# Varying a minibinder against a putative pterin-4-alpha-carbinolamine dehydratase

The target was a putative pterin-4-alpha-carbinolamine dehydratase.

Target sequence: MAERLTTEARKQALGGIPDWTEVSGRDAIGKTFVFKDFNEAFGFMTRAALVAEKMDHHPEWRNVYKTVEVVLSTHDAGGVTALDIELARAMNAIAKLTPG

Starting minibinder: HKLYRAFIDVIDDVDRREYTIAAVFKDAETGEVVDVEREKVKYDPIELADGVLRLLRSFRSLIPSDADMEVFMKIYKVKGGRVYSFSVYGYWR

The two are predicted to dock like this:
Amino acid sequence: MAERLTTEARKQALGGIPDWTEVSGRDAIGKTFVFKDFNEAFGFMTRAALVAEKMDHHPEWRNVYKTVEVVLSTHDAGGVTALDIELARAMNAIAKLTPG
Amino acid sequence: HKLYRAFIDVIDDVDRREYTIAAVFKDAETGEVVDVEREKVKYDPIELADGVLRLLRSFRSLIPSDADMEVFMKIYKVKGGRVYSFSVYGYWR
């Protein structure tokens, strides 16, 4: 069972995942991905969704045109866990392979 | 502008190790089914994403260039007789 990261552990983990930041007023992290067009954005979401499915850990996200807004938190733990960091890292990797 | 809707079901059959994509495309104003597609792809997330995008692009080429399209995708994970699902929404302008 994943446990909520301490403030220090979360800060340290965020240093390793570019452009992810804490969400104001929540124990959650967020990132906005901007792609060249819908195709790149939706392709990213499709691949990220499969990683999330394999991890059994799903993002709160919203696609608006070429933009994907993502918020990660572990509801069962009441905050950010190592699963959120792992998924954030995977999303960064997928986005890097989807030029846009 | 004209609005179309894509309803995409992705079947992640863990035991058979295959992805199936089933897409129904509708005219949002009339509800008319305009196209129906089904495709199996290799059990690889990149192949799945490419397959979904291929179906969306193919349909996009059949409608006016200034039409909008809402995309409702649901991914069903089938494993050991259990089914889990989650939804992905997109809006294509």

All structures, and all verdicts on whether a mutation helped, hurt or preserved binding, were computed rather than measured.

## Design 1: P45E and M73T

In the binder, Pro45 of helix 1 rested against the target's Leu50, and Met73 of strand 4 against its Phe42 and Thr46. With both replaced, the model found binding far less likely and could not place the binder reliably. Polar side chains probably suited this largely hydrophobic helix face poorly, though neither mutation can be blamed alone.

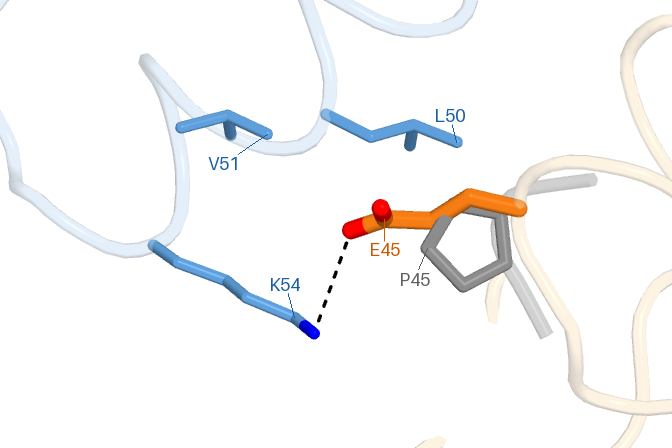
P45E near target Leu50, Val51 and Lys54, with the old side chain gray, the new one orange and target residues blue. Here and below, any dashes link polar atoms that lie close in one sampled model; the text counts only contacts that most of the models share.

## Design 2: L48Q and F86Q

Binder Leu48, in helix 1, touched target Thr46 and Leu50, while Phe86, in strand 5, met target Ala49, Glu53 and His58. The glutamine pair was predicted less likely to bind than the start. Gln48 kept only Leu50, Gln86 hydrogen-bonded to Glu53 and the Ala49 backbone, and binder Asp50 gained a salt bridge to target Arg47. These polar links apparently did not repay the lost packing.

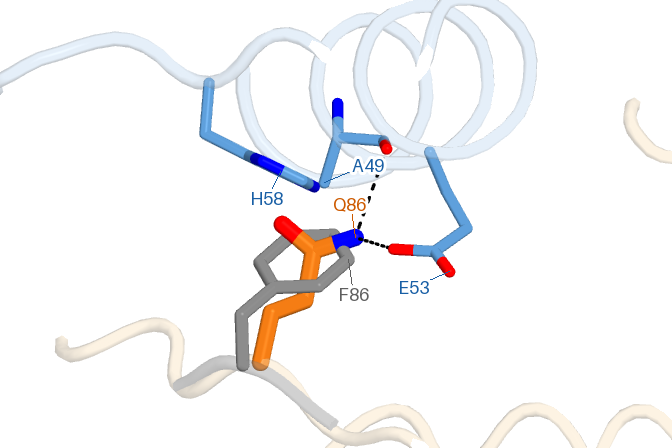
F86Q beside target Ala49, Glu53 and His58.

## Design 3: L53Y and V88E

Leu53 on the binder's helix lay against target Asn39 and Gly43, and Val88 on strand 5 sat among target Phe42, Met45 and Trp61. Binding became far less likely, by the model, and no dependable complex emerged. Burying a charge among three hydrophobic residues is a plausible cause, although the bulky tyrosine may have contributed.

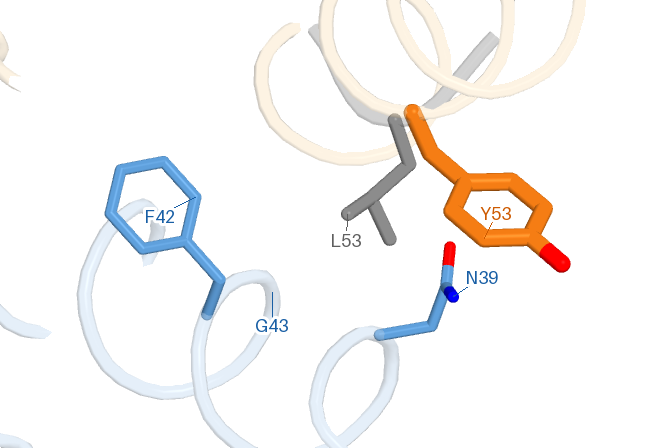
L53Y laid onto the earlier pose, near target Asn39, Phe42 and Gly43.

## Design 4: Y19V and M73V

Binder Tyr19, in strand 2, grazed target Leu50, and Met73 reached target Phe42 and Thr46. Two valines left the design far less likely to bind in the prediction. Its placement was uncertain, but short, branched side chains may have left gaps at either site.

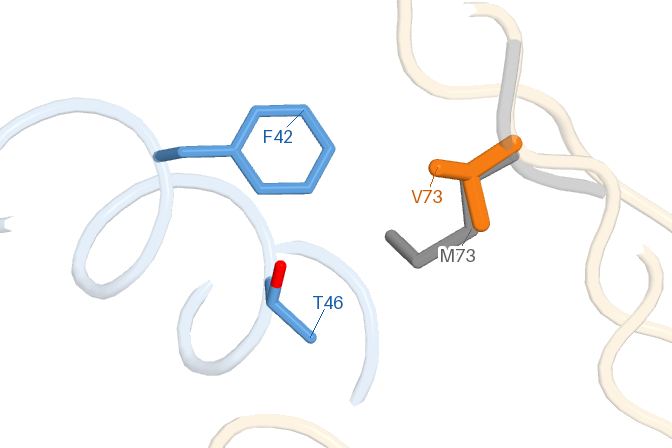
M73V with target Phe42 and Thr46.

## Design 5: V71W

Val71, on the binder's strand 4, nestled against the rings of target Phe38 and Phe42. The model rated the tryptophan version much less likely to bind and settled on no clear arrangement. The indole was probably too big for the space.

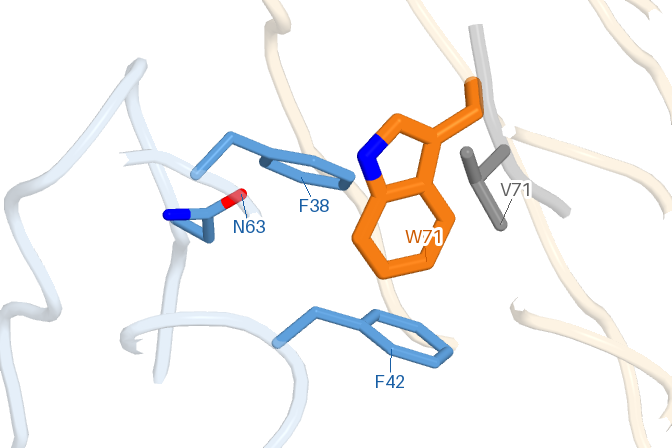
V71W among target Phe38, Phe42 and Asn63.

## Design 6: F86E

This mutation replaced only the binder ring that touched target Ala49, Glu53 and His58. The computed likelihood of binding fell. Glu86 hydrogen-bonded to His58 but sat near the like charge of Glu53, while binder Leu48 lost target Thr46 and binder Arg57 lost target Asn39. As with glutamine, hydrogen bonding seemed a poor substitute for an aromatic surface.

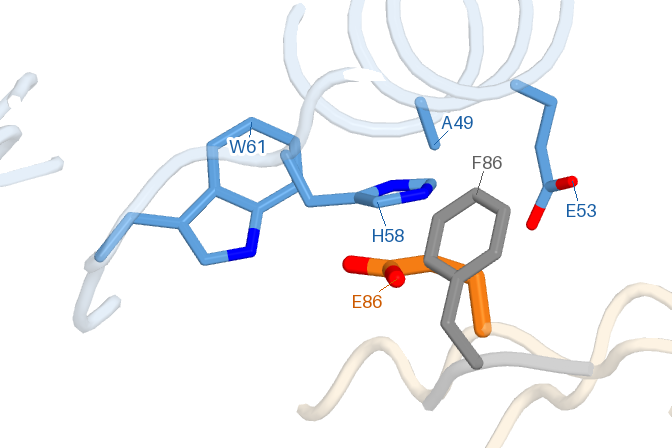
F86E with target Ala49, Glu53, His58 and Trp61.

## Design 7: W92F

At the end of the binder's strand 5, Trp92 leaned on target Phe38 and Asn39. Phenylalanine made binding far less likely, according to the model. There was no trustworthy structure to inspect, but the smaller ring may have covered too little of the target.

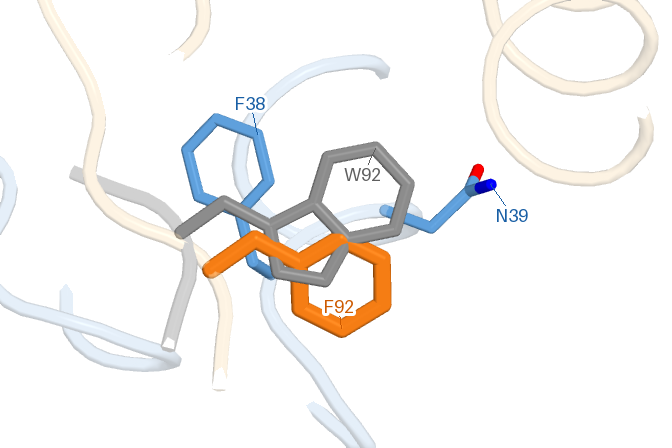
W92F next to target Phe38 and Asn39.

## Design 8: Y84S

Binder Tyr84, in strand 5, had no lasting contact with the target. With serine there, the model judged the design more likely to bind, and it replaced the start as the best design so far. Ser84 made no consistent contact either. Binder Phe86 picked up target Pro59, while Trp92 lost target Asn39. Removing bulk may have let Phe86 settle, but the contacts offer no firm explanation.

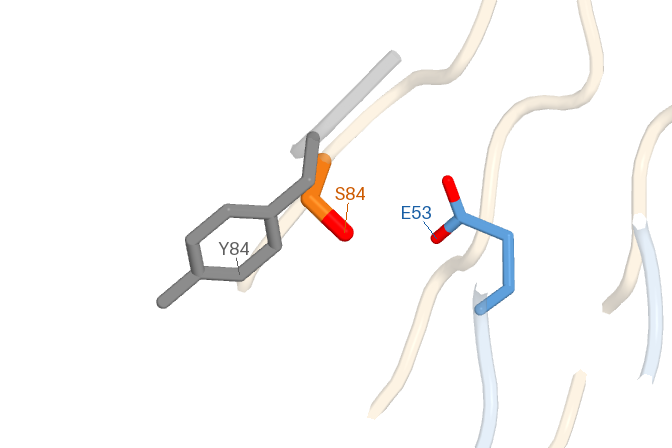
Y84S near target Glu53.

## Design 9: R57A

In the Y84S design, Arg57 of the binder's helix lay against target Asn39. Trimming it to alanine left the predicted likelihood of binding about the same, and arginine was retained. Ala57 lost the contact while binder Trp92 regained Asn39, suggesting that the arginine's contribution was small or replaceable.

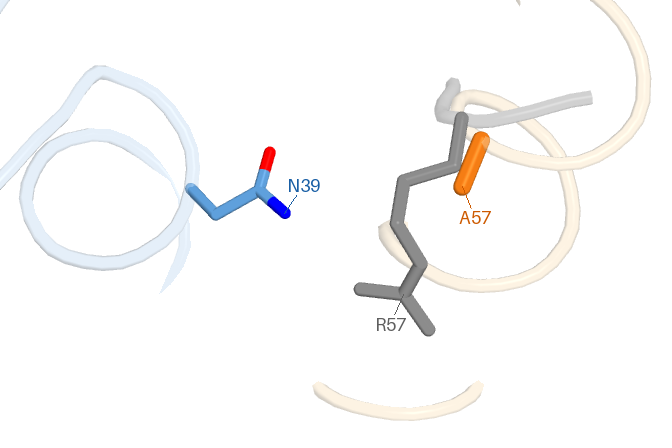
R57A beside target Asn39.

## Design 10: K77R and Y91E

Binder Lys77, in strand 4, only brushed target Glu53. Tyr91, in strand 5, made backbone hydrogen bonds with target Asn63 and Tyr65. Together the mutations made binding more likely, by the model, and both joined Y84S in the best design so far.

Arg77 lay along target Glu53 and Lys54. Glu91 kept the backbone bonds and added contact with target Val64. Binder Ser84 and the Ser85 backbone also gained hydrogen bonds to Glu53. A richer polar network around that glutamate may explain the gain, but neither mutation was tested alone.

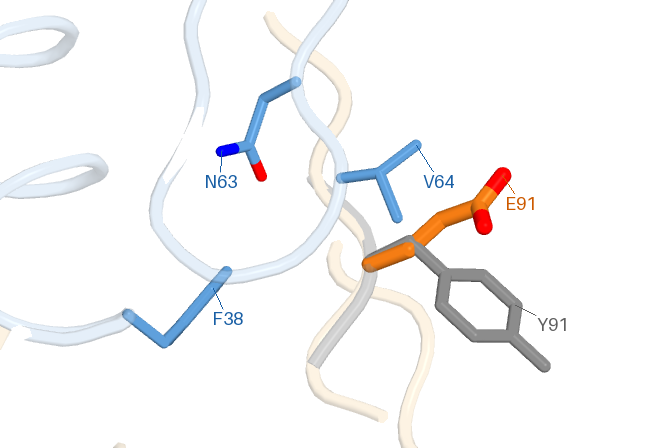
Y91E with target Phe38, Asn63 and Val64.

## Design 11: M73D

Binder Met73, which spanned target Phe42 and Thr46, was now changed on its own. The aspartate design was far less likely to bind in the model, which gave no reliable docking. A short, charged group would probably lose the packing and be costly to bury.

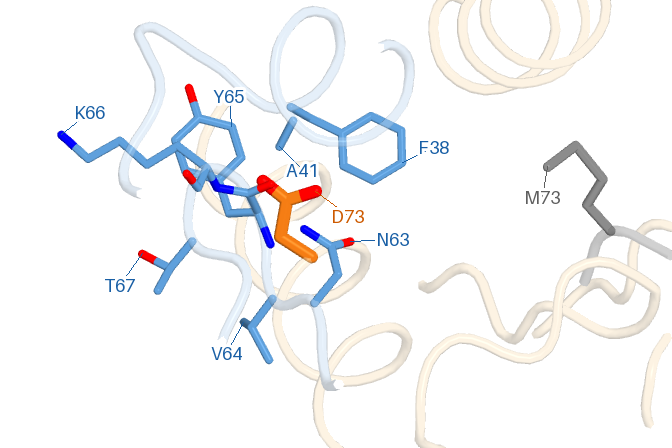
M73D laid onto the earlier pose, with target residues including Phe38, Asn63 and Tyr65.

## Design 12: V52S

From the binder's helix, Val52 pressed on target Phe42. Serine sharply lowered the predicted likelihood of binding. It held no regular contact, and three other binder residues lost target partners: Leu53 lost Gly43, Ser85 its bond to Glu53, and Trp92 lost Tyr65. This small hydrophobic contact seemed to help seat the wider interface.

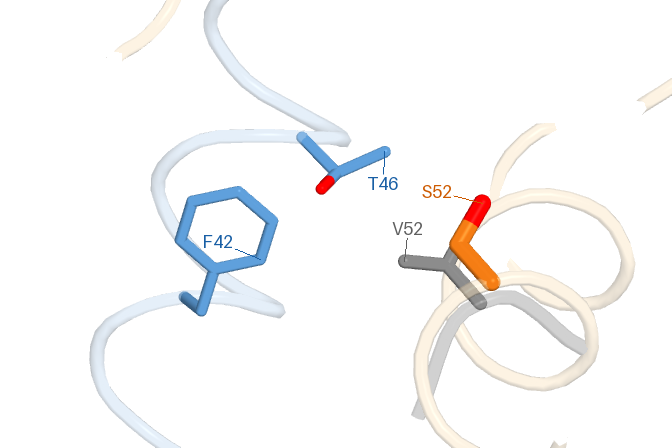
V52S facing target Phe42 and Thr46.

## Design 13: M73Y and E91W

Binder Met73 covered target Phe42 and Thr46, while Glu91 touched target Val64 and made backbone bonds with Asn63 and Tyr65. With two large aromatics, the design came out far less likely to bind, and the model found no convincing fit. Crowding at 73 would agree with a site sensitive to shape, but the tryptophan could share the blame.

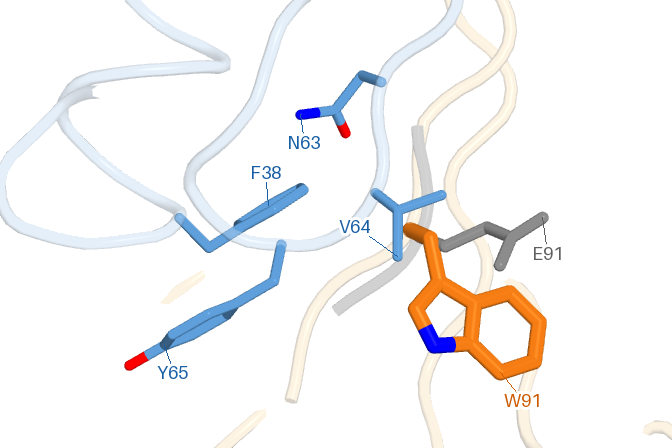
E91W laid onto the earlier pose, near target Phe38, Asn63, Val64 and Tyr65.

## Design 14: W92D

In the best design so far, binder Trp92 contacted target Phe38 and Tyr65. The model considered binding much less likely with aspartate. Asp92 found no stable partner, which, alongside W92F, suggests that these two target rings favor a broad aromatic neighbor.

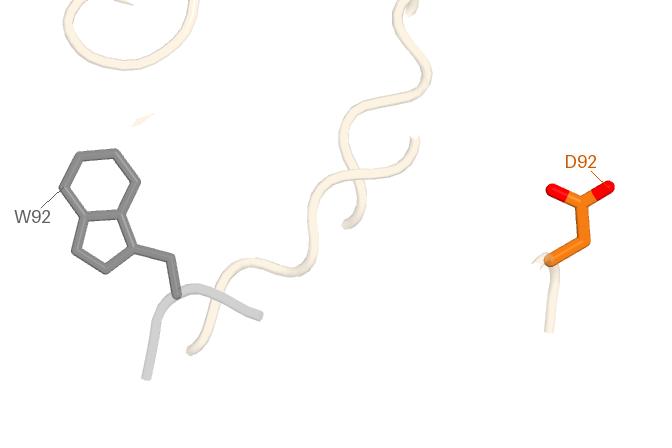
W92D with the old binder laid onto the new pose and no target residue close enough to draw.

## Design 15: G90N

Gly90, in the binder's strand 5, made only glancing contact with target Phe38, Phe42 and Asn63. Asparagine was predicted to make binding far less likely, leaving the binder's position unresolved. Glycine's lack of a side chain may be what lets this strand approach so closely.

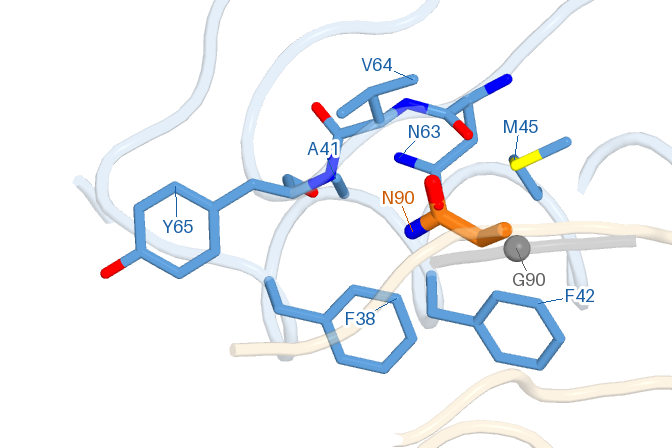
G90N laid onto the earlier pose, with target residues including Phe38, Phe42 and Asn63.

## Design 16: G90Y

The same binder glycine, skimming target Phe38, Phe42 and Asn63, became tyrosine. By the model, this design was also far less likely to bind, with no well-defined complex. Since an amide and an aromatic ring fared alike, lack of room is a likelier cause than polarity.

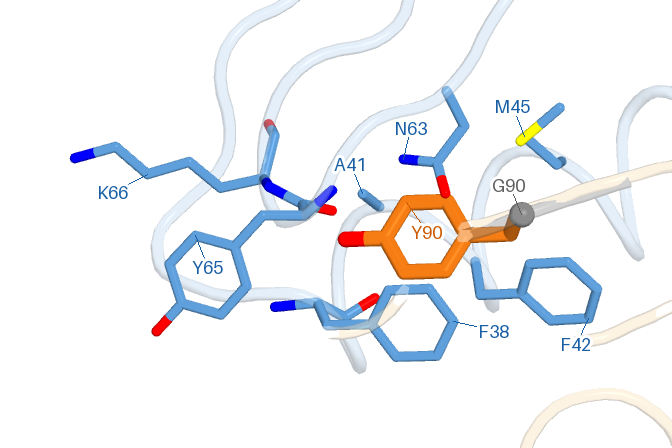
G90Y laid onto the earlier pose, with target residues including Phe38, Phe42 and Met45.

## Design 17: F86W and W92S

Binder Phe86 sat against target Ala49, His58, Pro59 and Trp61, and Trp92 against target Phe38 and Tyr65. The pair of mutations reduced the modelled likelihood of binding. Trp86 kept all four partners, but Ser92 kept only Phe38. Binder Arg57 and Glu91 also lost their packing against target Asn39 and Val64, respectively. Losing the ring at 92 is the likelier cause, given the other variants there, though F86W was not isolated.

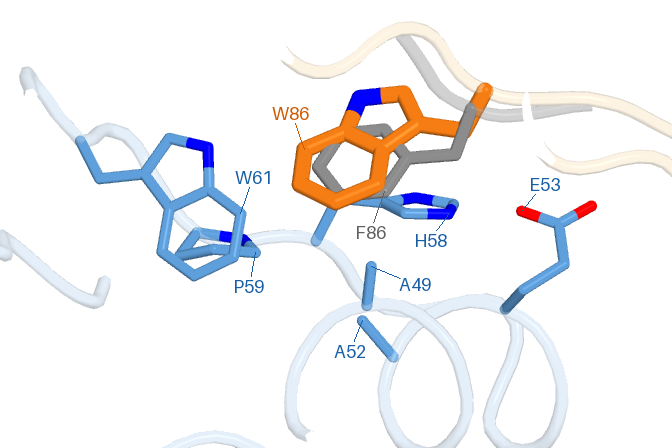
F86W among target Ala49, Ala52, Glu53, His58, Pro59 and Trp61.

## Design 18: L53N

The binder's helical Leu53 touched target Asn39 and Gly43. Asparagine made the design more likely to bind, in the model's estimate, and was carried into the best design so far. Asn53 stayed against Asn39 and hydrogen-bonded to both its side chain and its backbone. An amide probably matched this polar spot better than leucine, whose side chain cannot form such bonds.

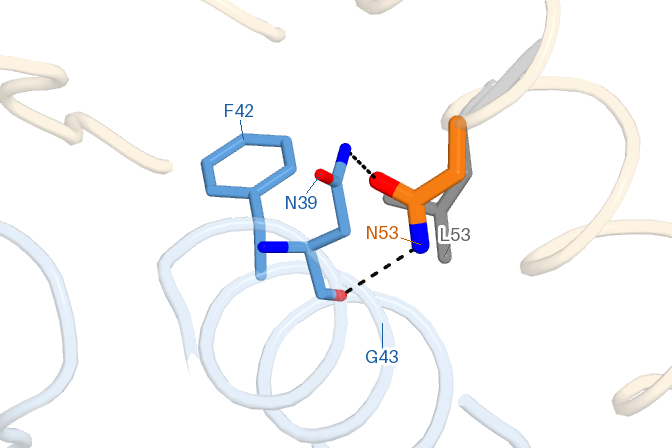
L53N with target Asn39, Phe42 and Gly43.

## Design 19: Y89R

Binder Tyr89, in strand 5, lightly touched target Phe42, Met45 and Asn63. The arginine version was computed to be about as likely to bind, and tyrosine stayed. Arg89 made the same faint contacts. Side chains alternate sides along a strand, so this one probably points away from the target.

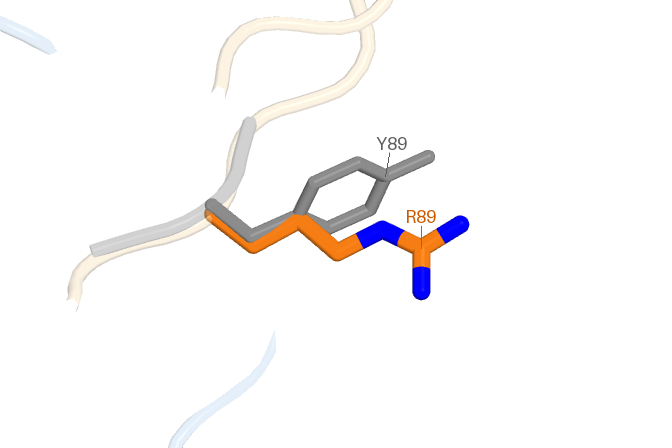
Y89R, with no target residue near enough to be drawn.

## What this target wants from a binder

The best design overall was design 18, carrying L53N, K77R, Y84S and Y91E. The model rated it far more likely to bind than the start and was confident in its interface.

Final sequence: HKLYRAFIDVIDDVDRREYTIAAVFKDAETGEVVDVEREKVKYDPIELADGVNRLLRSFRSLIPSDADMEVFMKIYRVKGGRVSSFSVYGEWR

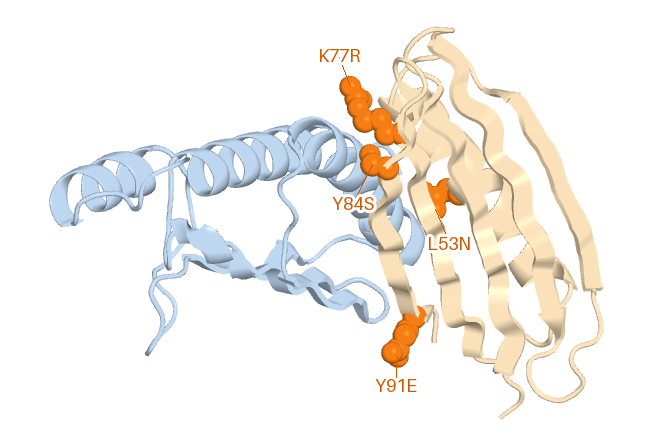
The final complex, with the target pale blue, the binder pale orange and side chains that differ from the start as orange spheres.

The predictions favor a closely fitted hydrophobic center. Binder Val52, Leu56, Val71, Met73 and Val88 surrounded target Phe42, while Pro45, Leu48 and Ile75 covered target Leu50. Aromatic side chains are preferred on either side: Phe86 against target Ala49, His58, Pro59 and Trp61, and Trp92 against target Phe38 and Tyr65. Glycine is favored at binder position 90, beside the backbone bonds from position 91 to target Asn63 and Tyr65.

At the rim, the model favors polar partners. Binder Asn53 suited target Asn39, and Arg77, Ser84 and the Ser85 backbone gathered around target Glu53, although Arg77 was only assessed together with Glu91. Binder positions 57 and 89 each tolerated the one substitution tried.

The predictions argue against polar or charged replacements at binder positions 52, 73 and 86, a bulky ring at 71, larger residues at 90 and smaller ones at 92. New hydrogen bonds appeared to help at the polar rim, but not where they replaced aromatic packing.